# Fitting a minibinder to Immunity protein 50

How can a small helical protein cover exposed hydrophobic side chains when charged groups lie right beside them? Burying a nonpolar surface is generally favorable, but taking water away from a charge is costly unless a partner replaces it. This site on Immunity protein 50 from Flavobacterium mixes both kinds of surface across its strands and loops.

Target sequence: MTFNNLKVEKIELFDSNEGEITFTNQNGKQIEAFFWGEKFEIEKRYLVEFSSLDYPLDWSVIFSENKQNLKSLIPENRLCSYLAYGQIKSINPTIVDFGDIVMEINLPTNDEKVIGEYIYWKIDRLDILNIKSCT

Starting binder, 65 residues: MVDIEKLSDEELAELLLELFEEAVAKGIIPEEEKAYFEEWLAQNKGENSRKIKLQIIYYRGRLKQ

The two are predicted to dock like this:
Amino acid sequence: MTFNNLKVEKIELFDSNEGEITFTNQNGKQIEAFFWGEKFEIEKRYLVEFSSLDYPLDWSVIFSENKQNLKSLIPENRLCSYLAYGQIKSINPTIVDFGDIVMEINLPTNDEKVIGEYIYWKIDRLDILNIKSCT
Amino acid sequence: MVDIEKLSDEELAELLLELFEEAVAKGIIPEEEKAYFEEWLAQNKGENSRKIKLQIIYYRGRLKQ
């Protein structure tokens, strides 16, 4: 489980039970994610675990498209969609530091040599998987 | 519309597969992704009901457009 300490900045409901939420992290960066079923309070802090809907990418694309060693999420036109640039922190499960958030991705490997490598990832929709209140 | 919060793990997997196949048929998702999807579903069925529910919601949204 990989939790991010985030403050709720804005909530946009699509219906009574789902919508888009904007967080601000401890560095002042804003992160938009899709929520379904959670109840949030604006200005309250949460420990947030994310998951993403991913498309499969070729291994060569993943390991060659972050030549600048970036850690960032670059928003795209679709809801909570990102080009994602990060550094592998651990494997089994594969956890990546994207700068704005830390998240597990579906890139299974036993090759310990990939730890520390900078990668490209595509997030089709950033989802909230689990939350806990910070109290 | 089916209330996915009340479905069993088997019913969730069946619904997700049906939605995936419809998305492929409509050209929303390339047929080449089927092997990845089937492996992903096998890994998560019965293990991660919330991830499957989120995926169902995703395909429902894509199929409405």
């Amino acid at each position: 489980m990989t939790f991010n300490n985030l403050k709720v900045e804005k909530i946009e409901l699509f219906d009574s039970n789902e919508g888009e939420i904007t967080f601000t992290n401890q560095n002042g960066k804003q992160i938009e994610a899709f929520f379904w079923g959670e109840k949030f309070e604006i200005e309250k802090r949460y420990l947030v675990e994310f998951s993403s809907l991913d498309y499969p990418l070729d291994w060569s694309v993943i390991f060659s498209e972050n030549k600048q060693n970036l850690k960032s999420l670059i928003p795209e036109n679709r809801l909570c969609s990102y080009l994602a640039y990060g550094q592998i922190k651990s494997i089994n499960p594969t956890i990546v530091d994207f700068g704005d958030i830390v998240m597990e991705i579906n890139l299974p490997t036993n090759d310990e040599k990939v730890i520390g490598e900078y990668i490209y990832w595509k997030i089709d929709r950033l989802d909230i998987l689990n939350i806990k209140s910070c109290t | 519309m089916v209330d996915i919060e009340k479905l069993s793990d088997e019913e969730l997997a069946e619904l997700l597969l049906e939605l995936f196949e419809e998305a492929v048929a409509k050209g929303i998702i390339p047929e080449e992704e089927k092997a990845y999807f089937e492996e992903w579903l096998a890994q998560n069925k019965g293990e991660n009901s919330r991830k499957i529910k989120l995926q169902i919601i995703y395909y429902r949204g894509r199929l409405k457009q």

All structures and binding outcomes here are predictions from a modeled interface, not measurements. Each mutant is made from the parent sequence, meaning the best design so far, and is compared with it.

## Helix 3 and the target's strands

Will L54Q let the binder engage the target more strongly? No, predicted binding is far weaker. In the parent sequence, L54 on helix 3 rests against target F34 and D127, while its backbone hydrogen-bonds to target R125. The mutant has no reliable modeled placement, so its contacts cannot be read. A polar amide may be a poor substitute for leucine beside an aromatic ring, and L54 stays.

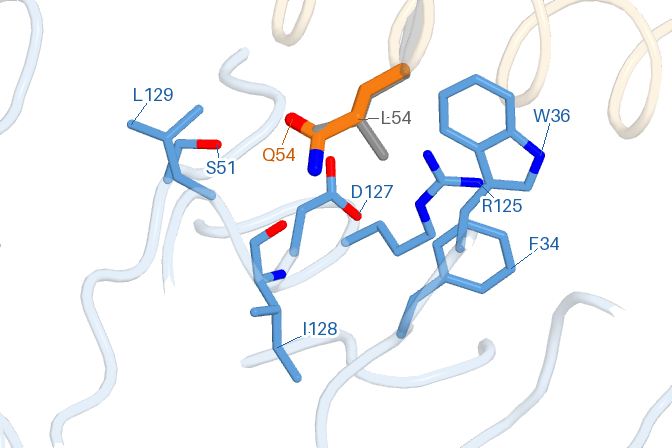
L54Q is laid onto the parent's pose near target F34, R125 and D127, with the old side chain gray, the new one orange and target residues blue. Here and below, any dashes link polar atoms that lie close in one sampled model; the discussion ignores those that don't recur across predictions.

What does Q55R do to the binder's recognition of the target? Recognition is predicted to improve. Binder Q55 on helix 3 lies against target L53. Arginine preserves that contact and adds a salt bridge to target D54, so the gain plausibly comes from a long side chain that offers both packing and a positive tip. Q55R joins the parent sequence.

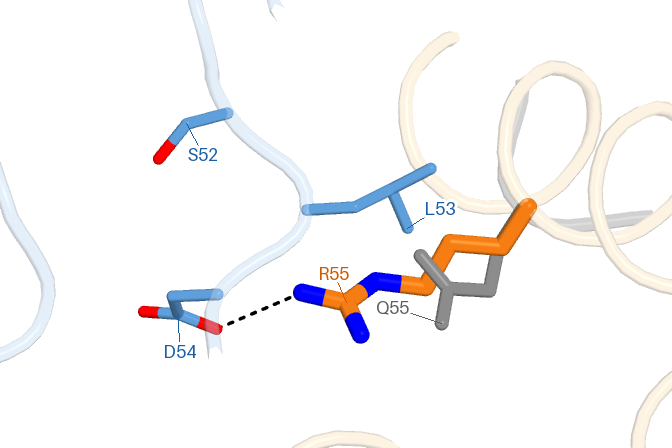
Q55R is shown with target S52, L53 and D54.

How would binding shift if the binder took on Y58Q? It is predicted to weaken greatly. The ring of binder Y58 on helix 3 lies against target L53 and R125. Glutamine still touches L53 and hydrogen-bonds to target S51 and D127, but the R125 contact goes and the binder shifts. Binder E33 and Y36 leave target P56, and E33 approaches the like charge of target D54. The new hydrogen bonds apparently cannot repay these changes, so Y58 stays.

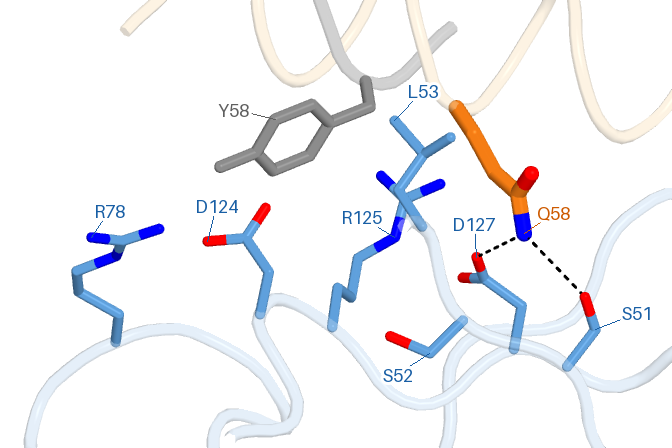
Y58Q is shown with target S51, L53, R125 and D127.

Is the I57R mutant a stronger or weaker binder than the parent sequence? Weaker, by prediction. Binder I57 on helix 3 touches the aromatic side chains of target F34 and W36. Arginine keeps W36 and forms a salt bridge with target E18, but gives up F34. Elsewhere, binder W40 settles against target N106, and binder Y36 loses a hydrogen bond to target D54. Nonpolar packing seems worth more here than the added charge pair, and I57 is kept.

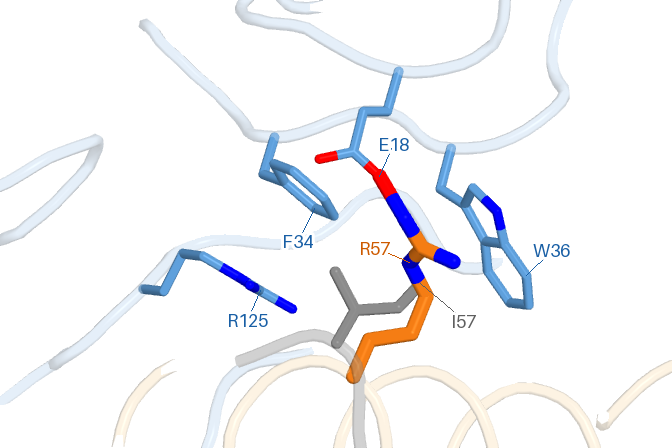
I57R is shown with target E18, F34 and W36.

## Helix 2 and the neighboring face of helix 3

If we swap in W40N, does the binder hold the target any differently? Yes, its modeled hold loosens. Binder W40 on helix 2 only grazes target N106, and asparagine likewise just brushes target D54 and N106. However, binder Y36 loses its hydrogen bonds to both of those residues. The bulky tryptophan may help position Y36, one helical turn away, and it remains in the parent sequence.

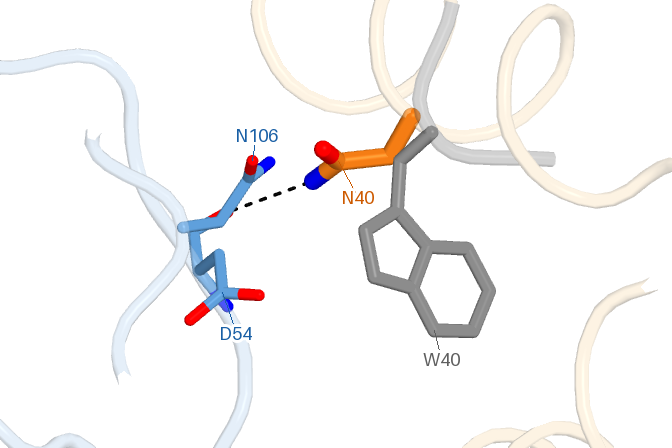
W40N is shown with target D54 and N106.

Will Y36E let the binder engage the target more strongly? No, it is computed to engage less strongly. Binder Y36 on helix 2 hydrogen-bonds to target D54 and N106 and leans on target P56. Glutamate makes no lasting contact. It lacks the ring and reach of tyrosine, and its charge is probably unwelcome near target D54. The mutation is dropped.

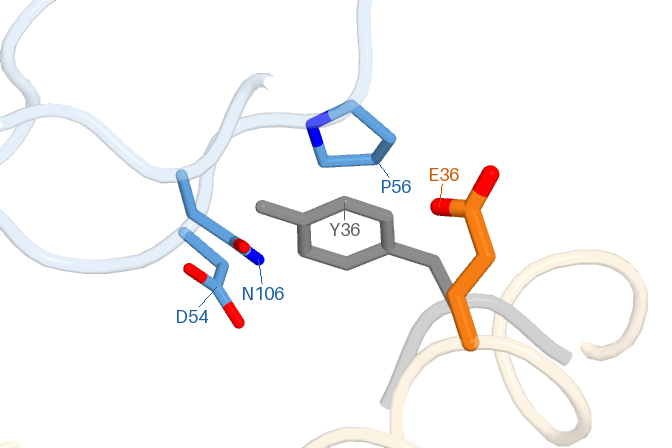
Y36E is shown with target D54, P56 and N106.

How does L54M affect recognition of the target? Predicted recognition suffers. On helix 3, methionine reproduces leucine's contacts with target F34 and D127, keeps the backbone hydrogen bond to target R125, and also reaches target W36. These contacts do not explain the loss. Methionine's flexibility or unbranched shape might be responsible, and leucine is retained.

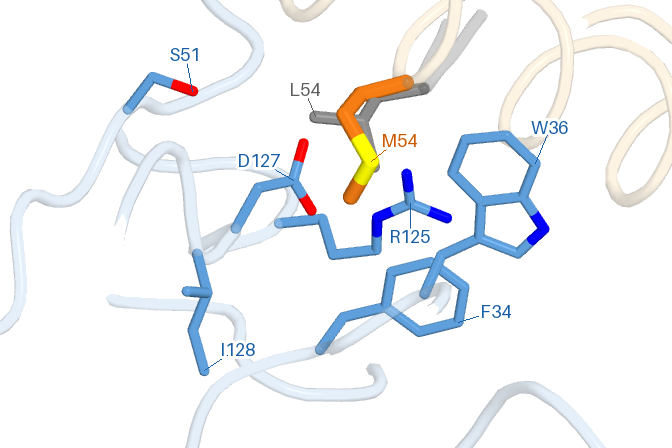
L54M is shown with target F34, W36, R125 and D127.

How would binding shift with Q43N? It is expected to stay about the same. Binder Q43 on helix 2 makes only glancing contact with target N106, and the shorter asparagine has no persistent partner. There seems to be little to lose by shortening this side chain. With no gain, the parent sequence keeps Q43.

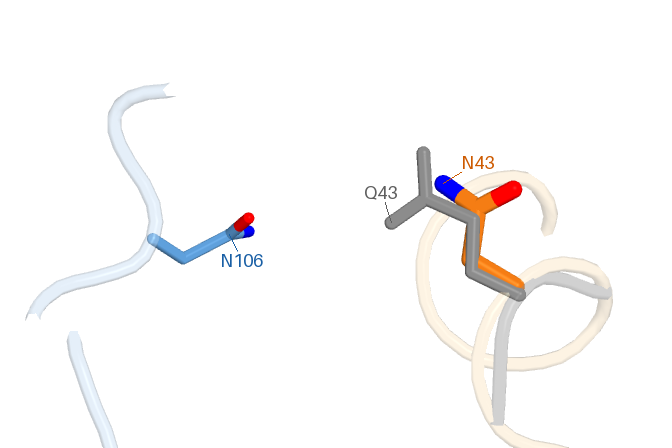
Q43N is shown with target N106.

Is the Y36K mutant stronger or weaker than the parent sequence? Far weaker, in the prediction. The mutation removes the helix 2 tyrosine that meets target D54, P56 and N106, and no dependable bound arrangement emerges. Lysine could in principle pair with target D54, yet both a negative and a positive replacement fare worse. This suggests that tyrosine's ring and hydroxyl matter more than charge, and Y36 stays.

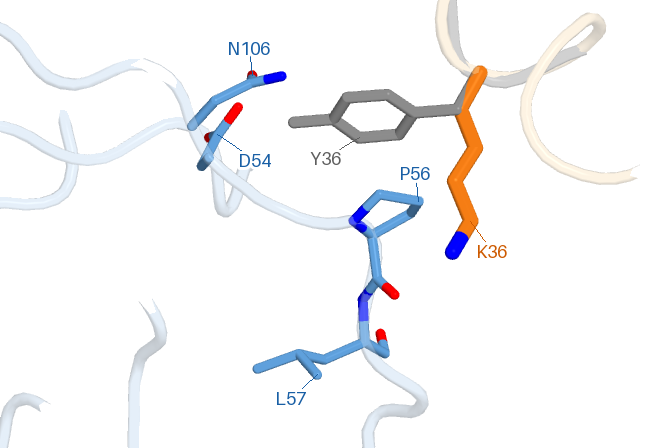
Y36K is laid onto the parent's pose near target D54, P56 and N106.

## The polar side chains of helix 3

If we swap in R55M, does the binder's hold change? Yes, it is predicted to slacken. Methionine lies against target L53 as binder R55 does, but cannot form the salt bridge to target D54. Glutamine and methionine both supply the packing and both trail arginine, which points to its charged, hydrogen-bonding tip as the useful feature. R55 is carried forward.

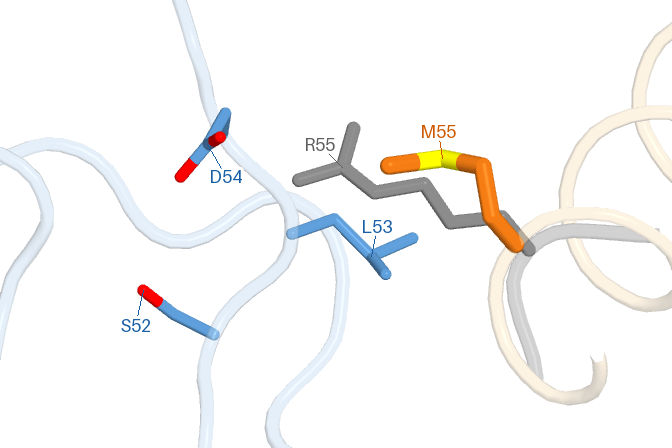
R55M is shown with target S52, L53 and D54.

Will R50E make the binder engage more strongly? No, predicted engagement falls sharply. Binder R50 hydrogen-bonds to the target backbone at W36, I128 and L129, forms a salt bridge with target E38, and rests on L129. The mutant cannot be placed with confidence. Glutamate cannot donate those hydrogen bonds and would face E38 with a like charge, which probably accounts for the result. R50 stays.

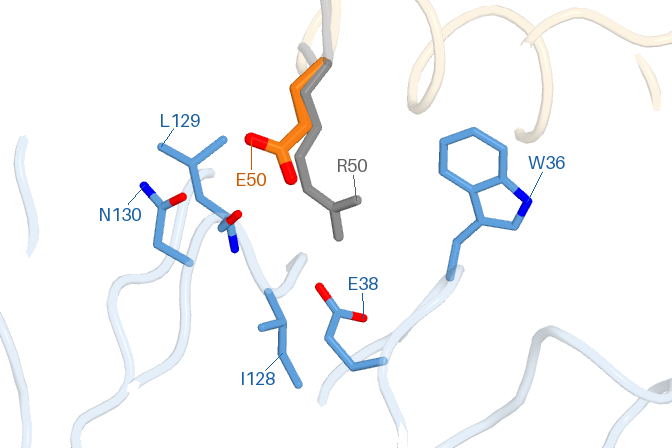
R50E is laid onto the parent's pose near target W36, E38, I128 and L129.

What is the effect of Y58E on recognition? Modeled recognition suffers badly. Glutamate keeps the contact with target L53 and replaces tyrosine's packing against target R125 with a salt bridge. As with Y58Q, a new polar interaction accompanies a large loss. The broad aromatic surface is likely what this position needs, and the binder keeps Y58.

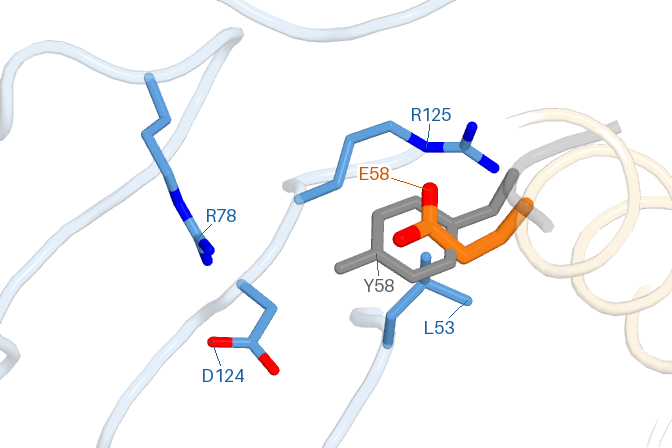
Y58E is shown with target L53, R78, D124 and R125.

## Helix 2 at the target's Y55 and P56 loop

How would binding shift if the binder took on E33H? It is predicted to strengthen greatly. Binder E33 lies against target Y55 and P56, and histidine touches the same residues. Elsewhere, binder R55 gains a hydrogen bond to the backbone of target S52, while binder Y36 loses its bond to target D54.

That exchange does not obviously explain so large a gain. Histidine's ring may fit better against tyrosine and proline, or removing a negative charge may help near an acidic surface. E33H joins Q55R in the parent sequence.

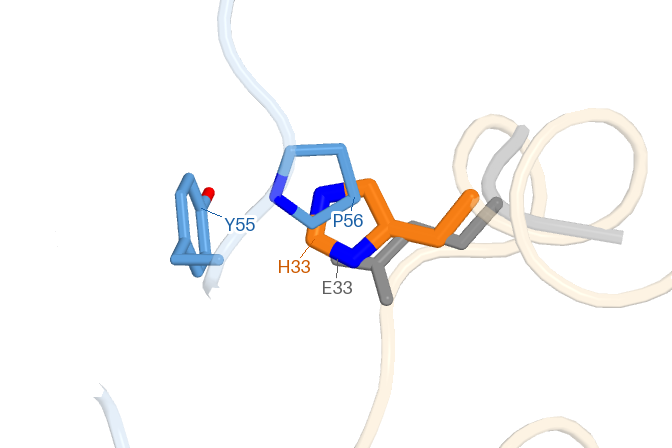
E33H is shown with target Y55 and P56.

## Helix 3 at the target's F34 and W36

Is the L54R mutant a stronger or weaker binder than this parent sequence? Its predicted binding is much weaker. Binder L54 now nestles against target F34, W36 and D127, with its backbone still bonded to target R125. The arginine mutant yields no trustworthy pose. Despite the nearby aspartate, a long charged side chain probably fits poorly in this space, so L54 remains.

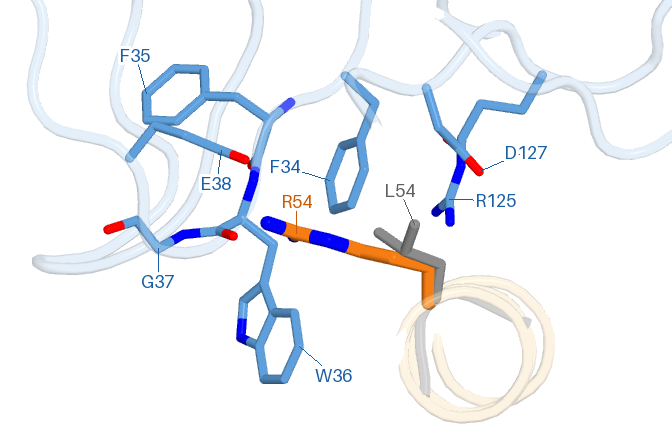
L54R is laid onto the parent's pose near target F34, W36, E38 and D127.

If we swap in L54K, does the binder hold on any differently? Yes, its computed hold is far weaker. Lysine retains the contacts with target W36, D127 and R125, and adds a salt bridge to target E38 and a hydrogen bond to the backbone of target I128. However, it loses target F34, and binder R50 loses its own bond to I128. Lysine seems to sacrifice nonpolar packing while competing for partners that R50 already serves. The mutation is not kept.

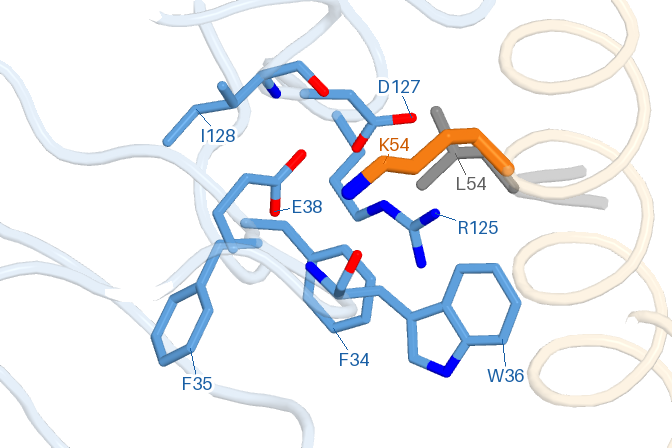
L54K is shown with target F34, W36, E38, D127 and I128.

Will L54A let the binder engage the target more strongly? No, much less strongly, according to the prediction. Alanine keeps the backbone hydrogen bond to target R125 and touches target W36, but no longer reaches target F34 or D127. Binder I4 and E5 also lose contact with W36, although binder R50 gains it. Being nonpolar is apparently insufficient without leucine's bulk, and the parent sequence is unchanged.

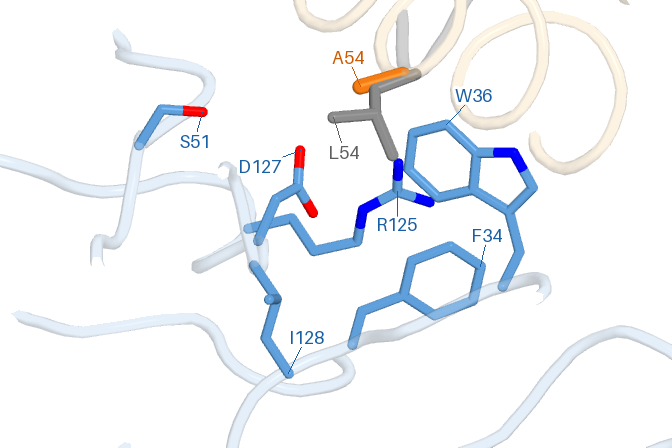
L54A is shown with target F34, W36, R125 and D127.

## The whole interface

The best design carries E33H/Q55R. It is predicted to bind far better than the starting binder, and its interface is modeled with confidence.

Final sequence: MVDIEKLSDEELAELLLELFEEAVAKGIIPEEHKAYFEEWLAQNKGENSRKIKLRIIYYRGRLKQ

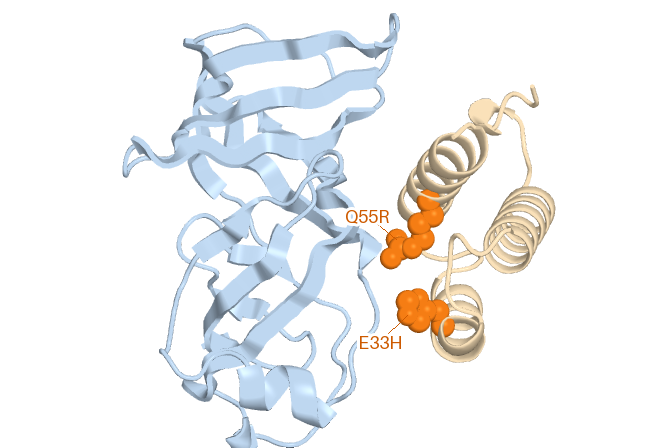
The final complex shows the target in pale blue and the binder in pale orange, with the side chains changed by E33H/Q55R as orange spheres.

The predictions favor a binder whose helix 3 covers target F34 and W36 with well-fitted nonpolar side chains. Leucine at binder position 54 outperforms every replacement tried, whether smaller, more flexible, polar or charged, and isoleucine is preferred to arginine at 57. Tyrosine at binder position 58 supplies a ring against target L53 and R125.

Around that packing, the predictions favor arginine at binder position 50, where it meets target E38 and the target backbone, and at 55, beside target L53. The polar partner of R55 varies, being target D54 in earlier models and the backbone of target S52 in the final one. On helix 2, histidine at 33 and tyrosine at 36 suit the loop around target P56, with binder W40 possibly supporting Y36. Binder position 43 tolerates a shorter amide.

The changes to avoid, by these predictions, are reversing the charge at binder position 50, putting a charge at 36, and trading the packing at 54, 57 or 58 for a new salt bridge or hydrogen bond. At this site, an added polar contact appears most useful when the existing packing survives.